A minibinder against Acinetobacter molybdenum cofactor guanylyltransferase

Target sequence: MAIVQYSQLGALILAGGLGSRMGYQNKGLIKFGRYHLIDPVLNILKQHCAYVAISANQDIEQYSNKNVDVWADQTPWKGLGPLAGVNSSVPYFPENIQYIQVVPCDSPFINSNVIQKLFEKLKTSDALAVYAQTSSQIYPVIFQFKRAALIQLSEYLMASNKHSIRRWLSEIGAIAVNFEDDDIFINMNDMQTLNQYLPMREKLCH

Starting binder sequence: MRVDWQSVFERYRREADREYRTRDGRQNLFISLVIEAGRDSPGAREIAREFLAAVRANRGMTDAEFEALVDRFIARLEALQ

Folding the sequences together gives this model.
Amino acid sequence: MAIVQYSQLGALILAGGLGSRMGYQNKGLIKFGRYHLIDPVLNILKQHCAYVAISANQDIEQYSNKNVDVWADQTPWKGLGPLAGVNSSVPYFPENIQYIQVVPCDSPFINSNVIQKLFEKLKTSDALAVYAQTSSQIYPVIFQFKRAALIQLSEYLMASNKHSIRRWLSEIGAIAVNFEDDDIFINMNDMQTLNQYLPMREKLCH
Amino acid sequence: MRVDWQSVFERYRREADREYRTRDGRQNLFISLVIEAGRDSPGAREIAREFLAAVRANRGMTDAEFEALVDRFIARLEALQ
Repeated sequence: MAIVQYSQLGALILAGGLGSRMGYQNKGLIKFGRYHLIDPVLNILKQHCAYVAISANQDIEQYSNKNVDVWADQTPWKGLGPLAGVNSSVPYFPENIQYIQVVPCDSPFINSNVIQKLFEKLKTSDALAVYAQTSSQIYPVIFQFKRAALIQLSEYLMASNKHSIRRWLSEIGAIAVNFEDDDIFINMNDMQTLNQYLPMREKLCH
Repeated sequence: MRVDWQSVFERYRREADREYRTRDGRQNLFISLVIEAGRDSPGAREIAREFLAAVRANRGMTDAEFEALVDRFIARLEALQ
């Protein structure tokens, strides 16, 4: 089947922040088989997105070796969690980018269907954002939004001292998109989880 | 302490022309410079919020109208002092 790349879709990978709330865990550069944990995420995003960037506040040189732009948190957004990374980077994406996919660096099983289904819903909807869910739980860190929502994001970050992605998506009326399988959204939170999924790693990267 | 808002505005102009070519980039640059320079100035943050509301209320404005809005909000910041 032909790979569809969307000329107006960009992506931002959240690779950890310099905020005390999120800790300074640089999971994207943890080895996962012969690759870094972030590599399958980069691979799938480059297939569908016209622009891919990494939000990171540590190991910027190492991330730059992945041949994508790397954005650190900028004043005044520093320390405000992962949405700080969004507001520190997306305003400066190429002008043709009008929709943004956000994903964490530690969810290596995200696939084409996630990206395509979210984009089709967002593009045909009046909503400013969409996010992934299953019958069992929501995955707000896996979301897409219209670039026009950056104004609302700036207002949110200025007004609140609690800056969760889930709360922001709720405040702007984001729409959930249903998926069947929780396993595509598994993140590698610790070494036990990472080791459990290590045998599947070879299937994700070529 | 007093903020030299004209110097902040000159920095905005310089950086916007060189590095921040999208409307989103220019608006974020302006907000960032105002909050940074005005961190100890009462009311600067609220004026920055009002700027964002004004942009949202008139998304169809031309680039010239956007820059005129920036000019008006610099004048409001100067008036706080």

The site on this Acinetobacter enzyme was largely helical. The target's Thr75, Pro76 and Trp77 formed one patch, Pro91 and Tyr92 another, and the stretch from Arg147 to Met158 a third. The 81-residue binder met the first two mainly with its second helix and the last mainly with its third helix. All structures and effects described here were predicted by computation and judged at the interface, and none was measured. Each mutant was made from the best design so far, called the baseline, and compared with it.

The binder was first altered by I35F, which loosened its predicted grip. Ile35, on the second helix, lay against the target's Pro76 and Met158, and phenylalanine reached the same residues. The contacts did not explain the loss, though a rigid ring may have fitted less comfortably than an aliphatic chain.

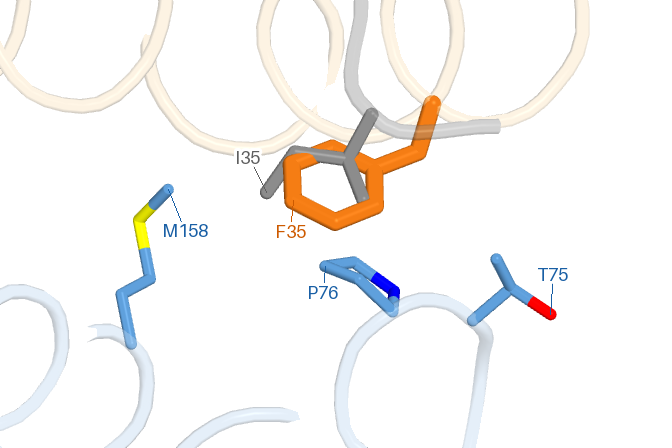
I35F beside the target's Thr75, Pro76 and Met158, with the old side chain in gray, the new one in orange and target residues in blue. Throughout, dashed lines are the polar contacts of just the one model drawn; the discussion ignores those that don't recur across predictions.

The combination of I31F, S32T and I35G appeared to hurt predicted binding badly. In the baseline, Ile31 rested on the target's Trp77, Ser32 hydrogen-bonded to the backbone of Thr75, and Ile35 met Pro76 and Met158. The mutant could not be placed reliably on the target. Glycine removes nonpolar surface and tends to destabilize helices, but its share of the damage was unknown.

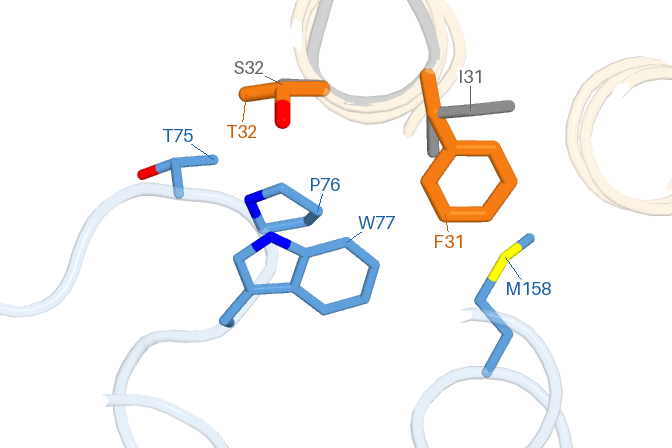
I31F and S32T, overlaid on the baseline pose, near the target's Thr75, Pro76, Trp77 and Met158.

For the G25V mutant, binding was expected to be on par with the baseline's. Gly25 made a backbone-to-backbone hydrogen bond with the target's Pro91. Valine instead leaned against Pro91 and Tyr92, while the binder's Tyr20 and Asn28 lost hold of Tyr92. Gains and losses apparently cancelled, and glycine was kept.

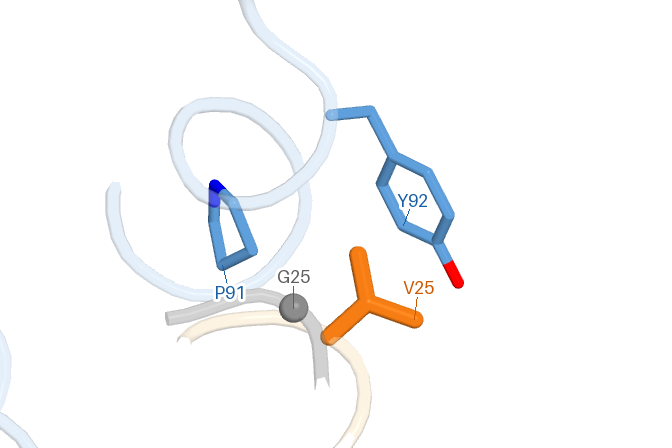
G25V next to the target's Pro91 and Tyr92.

With A48E, R49L and L52N together, the complex was predicted to form far less readily. On the third helix, Ala48 had grazed the target's Met158, Arg49 had lain against it, and Leu52 had covered Ser154 and Glu155. No dependable binding mode emerged. Polar groups may have been unwelcome on this face, although the changes could not be separated here.

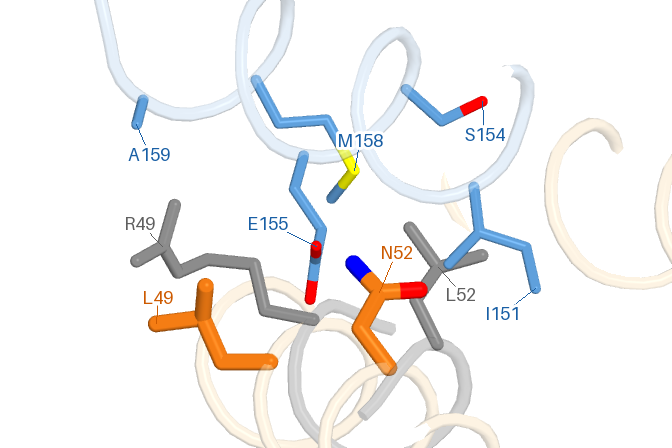
L52N and R49L, overlaid on the baseline pose, facing the target's Ile151, Ser154, Glu155 and Met158.

Under D24M, the modelled interaction was disfavoured. The binder's Asp24 had formed a salt bridge with the target's Arg147 and touched Pro91 and Leu150. Methionine cannot pair with a charge, and the binder adopted a different pose, with Met24 against the target's Asn67 and Val68. A polar link to Arg147 may have helped fix the original orientation.

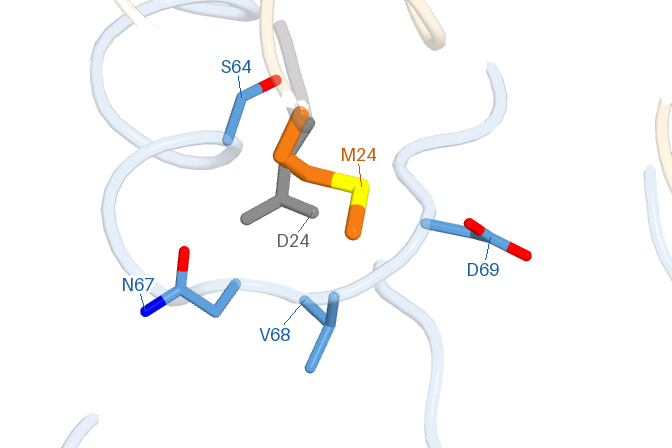
D24M near the target's Asn67 and Val68, with the old binder overlaid on the new pose.

The binder was next altered by L29F, S32P and R59L, and its computed grip loosened greatly. Pro32 met the target's Pro76 and Trp77 in place of serine's bond to Thr75. Phe29 made no consistent contact, where leucine had brushed Tyr92, and Leu59 none, where arginine had bonded to Ala148 and Gln152. The pose shifted, and the binder's Thr22 and Gly25 lost their bonds to Pro91. A proline within the helix was a plausible but unproven cause.

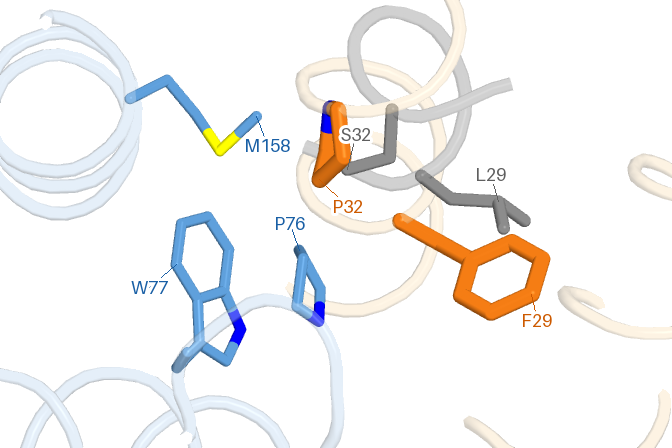
S32P and L29F with the target's Pro76, Trp77 and Met158, the old binder overlaid on the new pose.

The N28Q change seemed to help predicted binding. The binder's Asn28 had hydrogen-bonded to the target's Trp77 and Tyr92. Glutamine, one methylene longer, lay against Trp77, Pro91 and Tyr92 and bonded to Ser154. The binder's Ile35 also gained contact with Trp77, although Ser32 lost its bond to Thr75. The extra reach probably let one side chain tie the separate patches together. This mutant became the baseline.

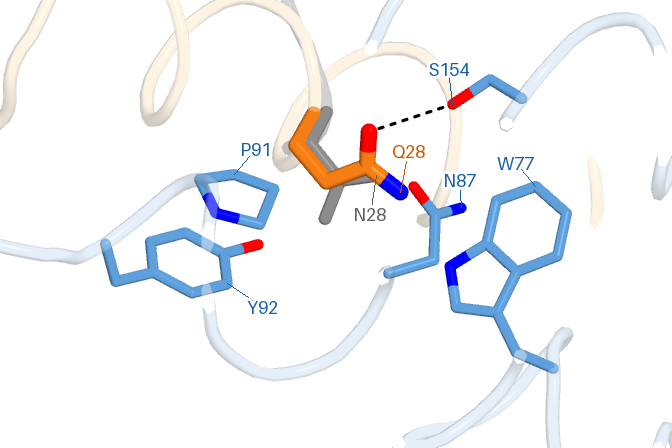
N28Q among the target's Trp77, Asn87, Pro91, Tyr92 and Ser154.

For L52N alone, binding was expected to be far weaker than the baseline's. Leu52 had sat against the target's Ser154 and Glu155, and without it no reliable complex was obtained. Although those partners are polar, leucine presumably used their carbon-rich portions, where a shorter amide would pack poorly and be costly to strip of water. This change might have sufficed to spoil the earlier triple mutant containing it.

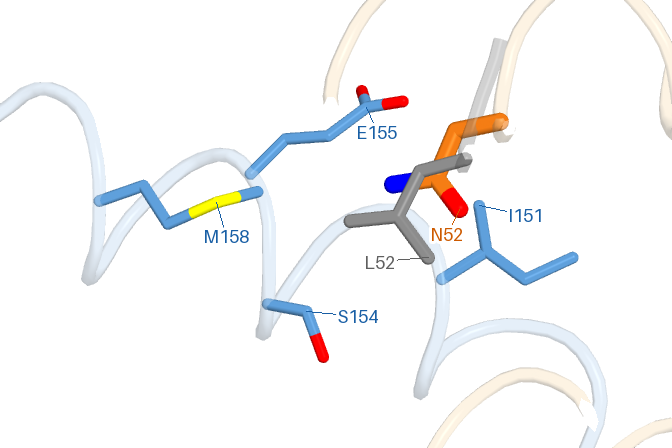
L52N opposite the target's Ile151, Ser154, Glu155 and Met158.

With D24S, I35L and E36D, the complex was predicted to form more readily. Ser24 gave up the salt bridge and the contact with the target's Leu150, but hydrogen-bonded to both Arg147 and the backbone of Pro91. Leu35 kept isoleucine's contacts with Pro76, Trp77 and Met158, and Asp36 stayed against Thr75, while the binder's Arg49 lost its hold on Met158. No single change could be credited, but a negative charge at position 24 was evidently dispensable in this combination. All three were carried forward.

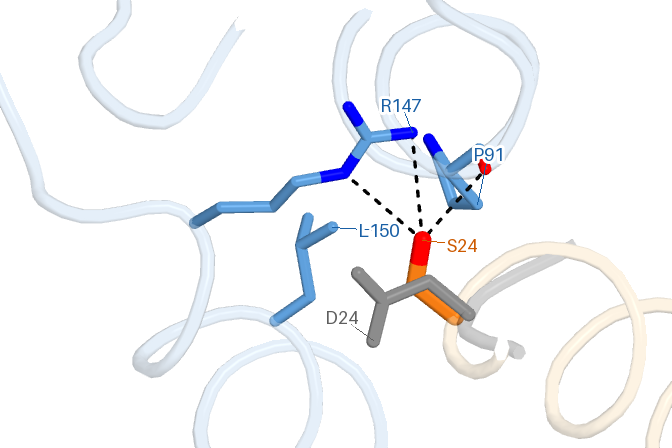
D24S beside the target's Pro91, Arg147 and Leu150.

Under A48Y, R56I and R59V, the modelled interaction was strongly disfavoured. Arg56 had touched the target's Ile151 and formed a salt bridge with Glu155, and Arg59, in the following loop, had bonded to Gln152 and the Ala148 backbone. Short hydrocarbon side chains can make none of those bonds, and tyrosine may have crowded Met158. The mutant found no convincing pose, so these explanations remained tentative.

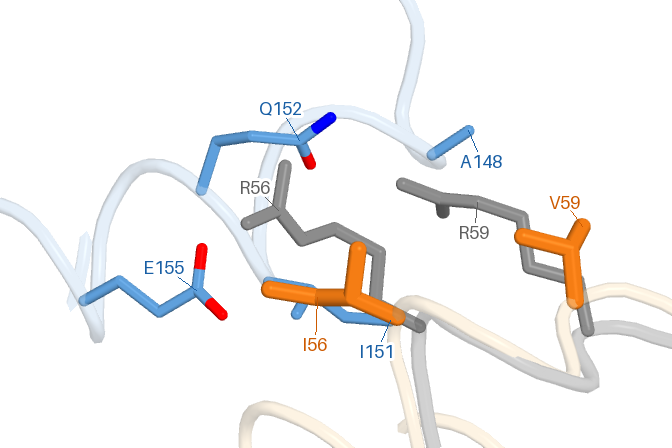
R56I and R59V, overlaid on the baseline pose, near the target's Ala148, Ile151, Gln152 and Glu155.

Altering the binder by L29W loosened its predicted grip. Leu29 had only skimmed the target's Tyr92, and tryptophan did no more than skim Tyr92 and Gln74. The large ring bought no real packing, though the contacts left unclear why it did worse.

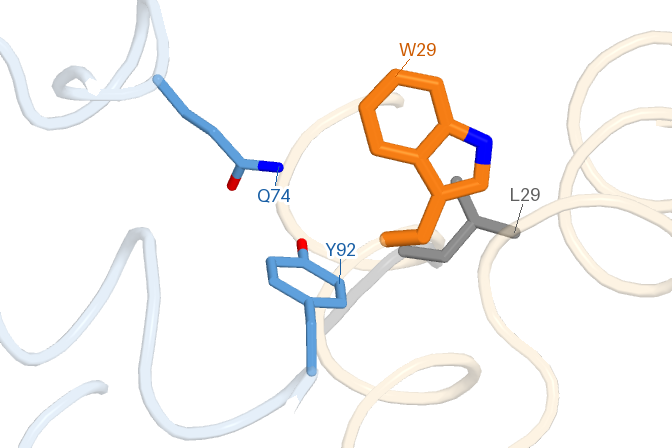
L29W near the target's Gln74 and Tyr92.

The R49K change appeared neutral for predicted binding. Lysine settled against the target's Met158, which arginine was by then only grazing. Both offer a long carbon chain with a positive tip, which probably made them interchangeable here. Arginine was retained.

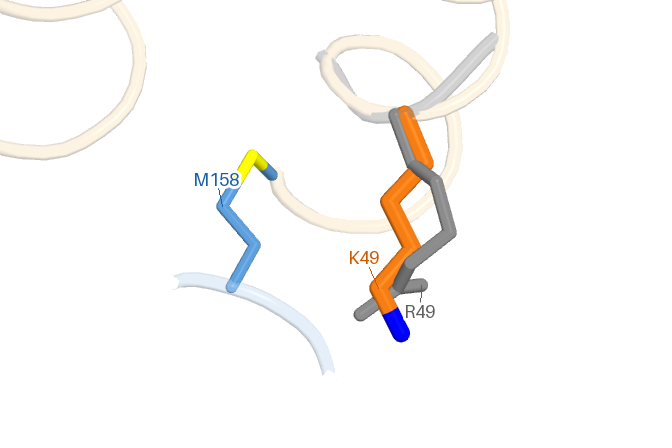
R49K beside the target's Met158.

For the L29T mutant, binding was expected to be stronger than the baseline's. Where leucine had made glancing contact with the target's Tyr92, Thr29 hydrogen-bonded to it through both backbone and side chain. The binder's Arg49 also returned to Met158. Taken with the tryptophan result, this suggested that a small polar partner suited Tyr92 better than added bulk at this position. The mutant became the baseline.

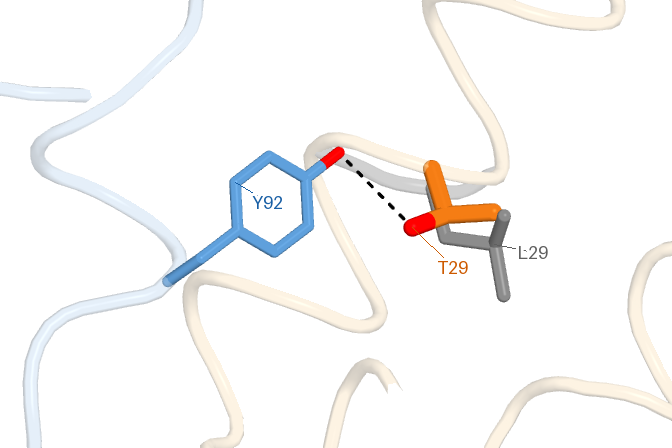
L29T next to the target's Tyr92.

With S24G, Q28M and L35V, the complex was predicted to form much less readily. Gly24 lost serine's bonds to the target's Pro91 and Arg147. Met28 lay among Trp77, Asn87, Pro91 and Tyr92, but lacked the bonds glutamine now made to Ser154 and the Asn87 backbone. The shorter Val35 no longer reached Trp77, and the binder's Thr29 lost its bonds to Tyr92. The damage probably had several sources.

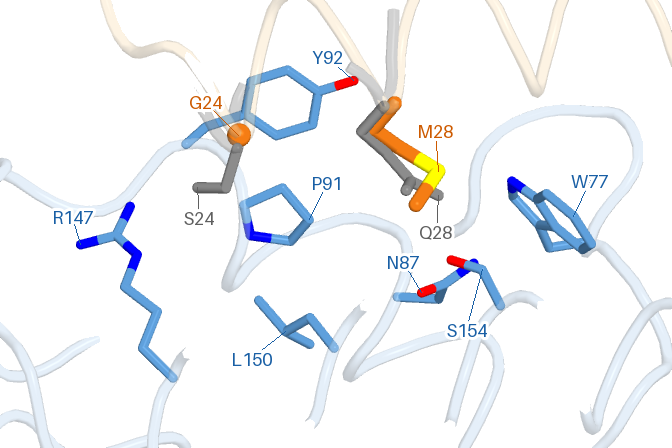
Q28M and S24G with the target's Trp77, Asn87, Pro91, Tyr92, Arg147 and Ser154.

Under S24I, A48Y and A53H, the modelled interaction was heavily disfavoured, and no trustworthy pose was found. Isoleucine removed the hydroxyl that had bonded to the target's Pro91 and Arg147. The other changes put rings where alanines had lightly touched Met158 and Glu155. Lost bonds and crowding were both plausible, and neither was isolated.

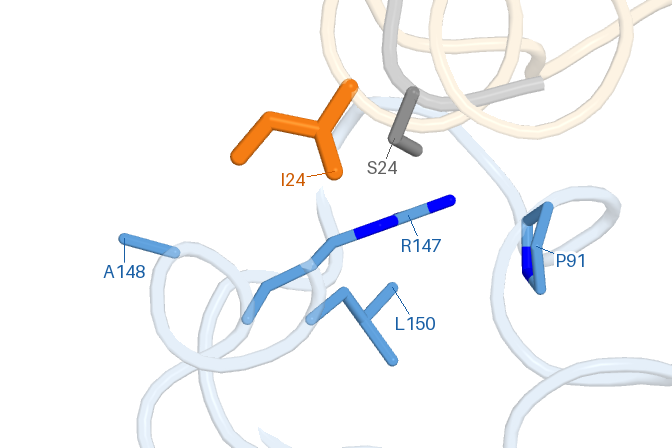
S24I near the target's Pro91, Arg147, Ala148 and Leu150.

The binder was altered by Q28M alone, which loosened its computed grip. Methionine, similar in length to glutamine, nestled among the target's Trp77, Asn87, Pro91 and Tyr92 but could not replace the amide's bonds to Asn87 and Ser154. Elsewhere the binder's Arg21 gained contact with Tyr92, and Arg56 lost contact with Gln152. Filling the space was apparently not enough. The loss was smaller than in the triple mutant, implying that S24G, L35V or both had added to it there.

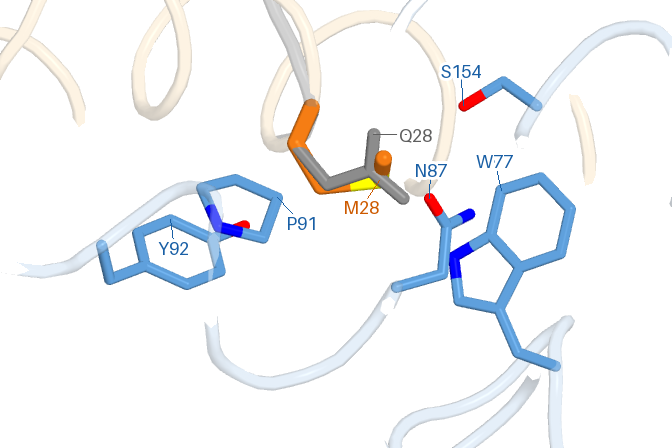
Q28M among the target's Trp77, Asn87, Pro91, Tyr92 and Ser154.

The best design carried D24S, N28Q, L29T, I35L and E36D. It had a confidently modelled interface and was predicted to bind far better than the starting binder.

Final binder sequence: MRVDWQSVFERYRREADREYRTRSGRQQTFISLVLDAGRDSPGAREIAREFLAAVRANRGMTDAEFEALVDRFIARLEALQ

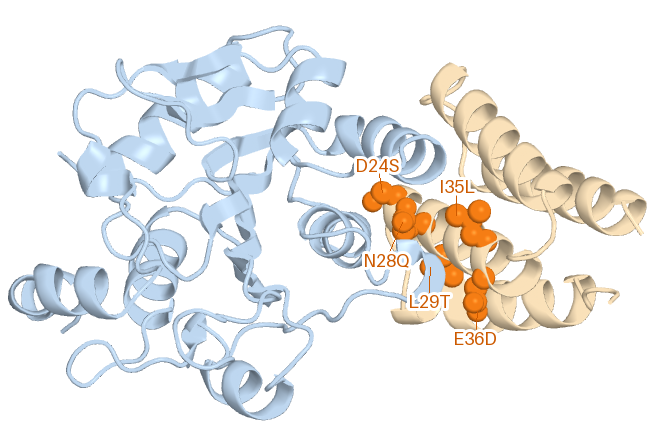
The final complex, with the target in pale blue, the binder in pale orange and the side chains that differ from the start as orange spheres.

Overall, the predictions favoured well-placed hydrogen bonds around the target's Pro91 and Tyr92. On the binder, that meant a small polar residue at 24 to meet Arg147, glutamine at 28 to reach Asn87 and Ser154, and threonine at 29 for Tyr92, supported by bonds from Thr22 and Gly25 to the Pro91 backbone. They also favoured medium aliphatic side chains, with leucine at 35 against Pro76, Trp77 and Met158, and leucine at 52 along the target's helix. Ile31 on Trp77 and the bonds from Arg56 and Arg59 completed the interface, although these residues were changed only in combinations. Position 49 accepted arginine or lysine, and position 25 tolerated valine.

The clearest things to avoid were asparagine at 52, methionine at 24 or 28, tryptophan at 29 and phenylalanine at 35. Proline at 32, glycine at 35, bulky residues at 48 and removal of both Arg56 and Arg59 occurred only in combinations with much weaker predicted binding, and so warranted caution.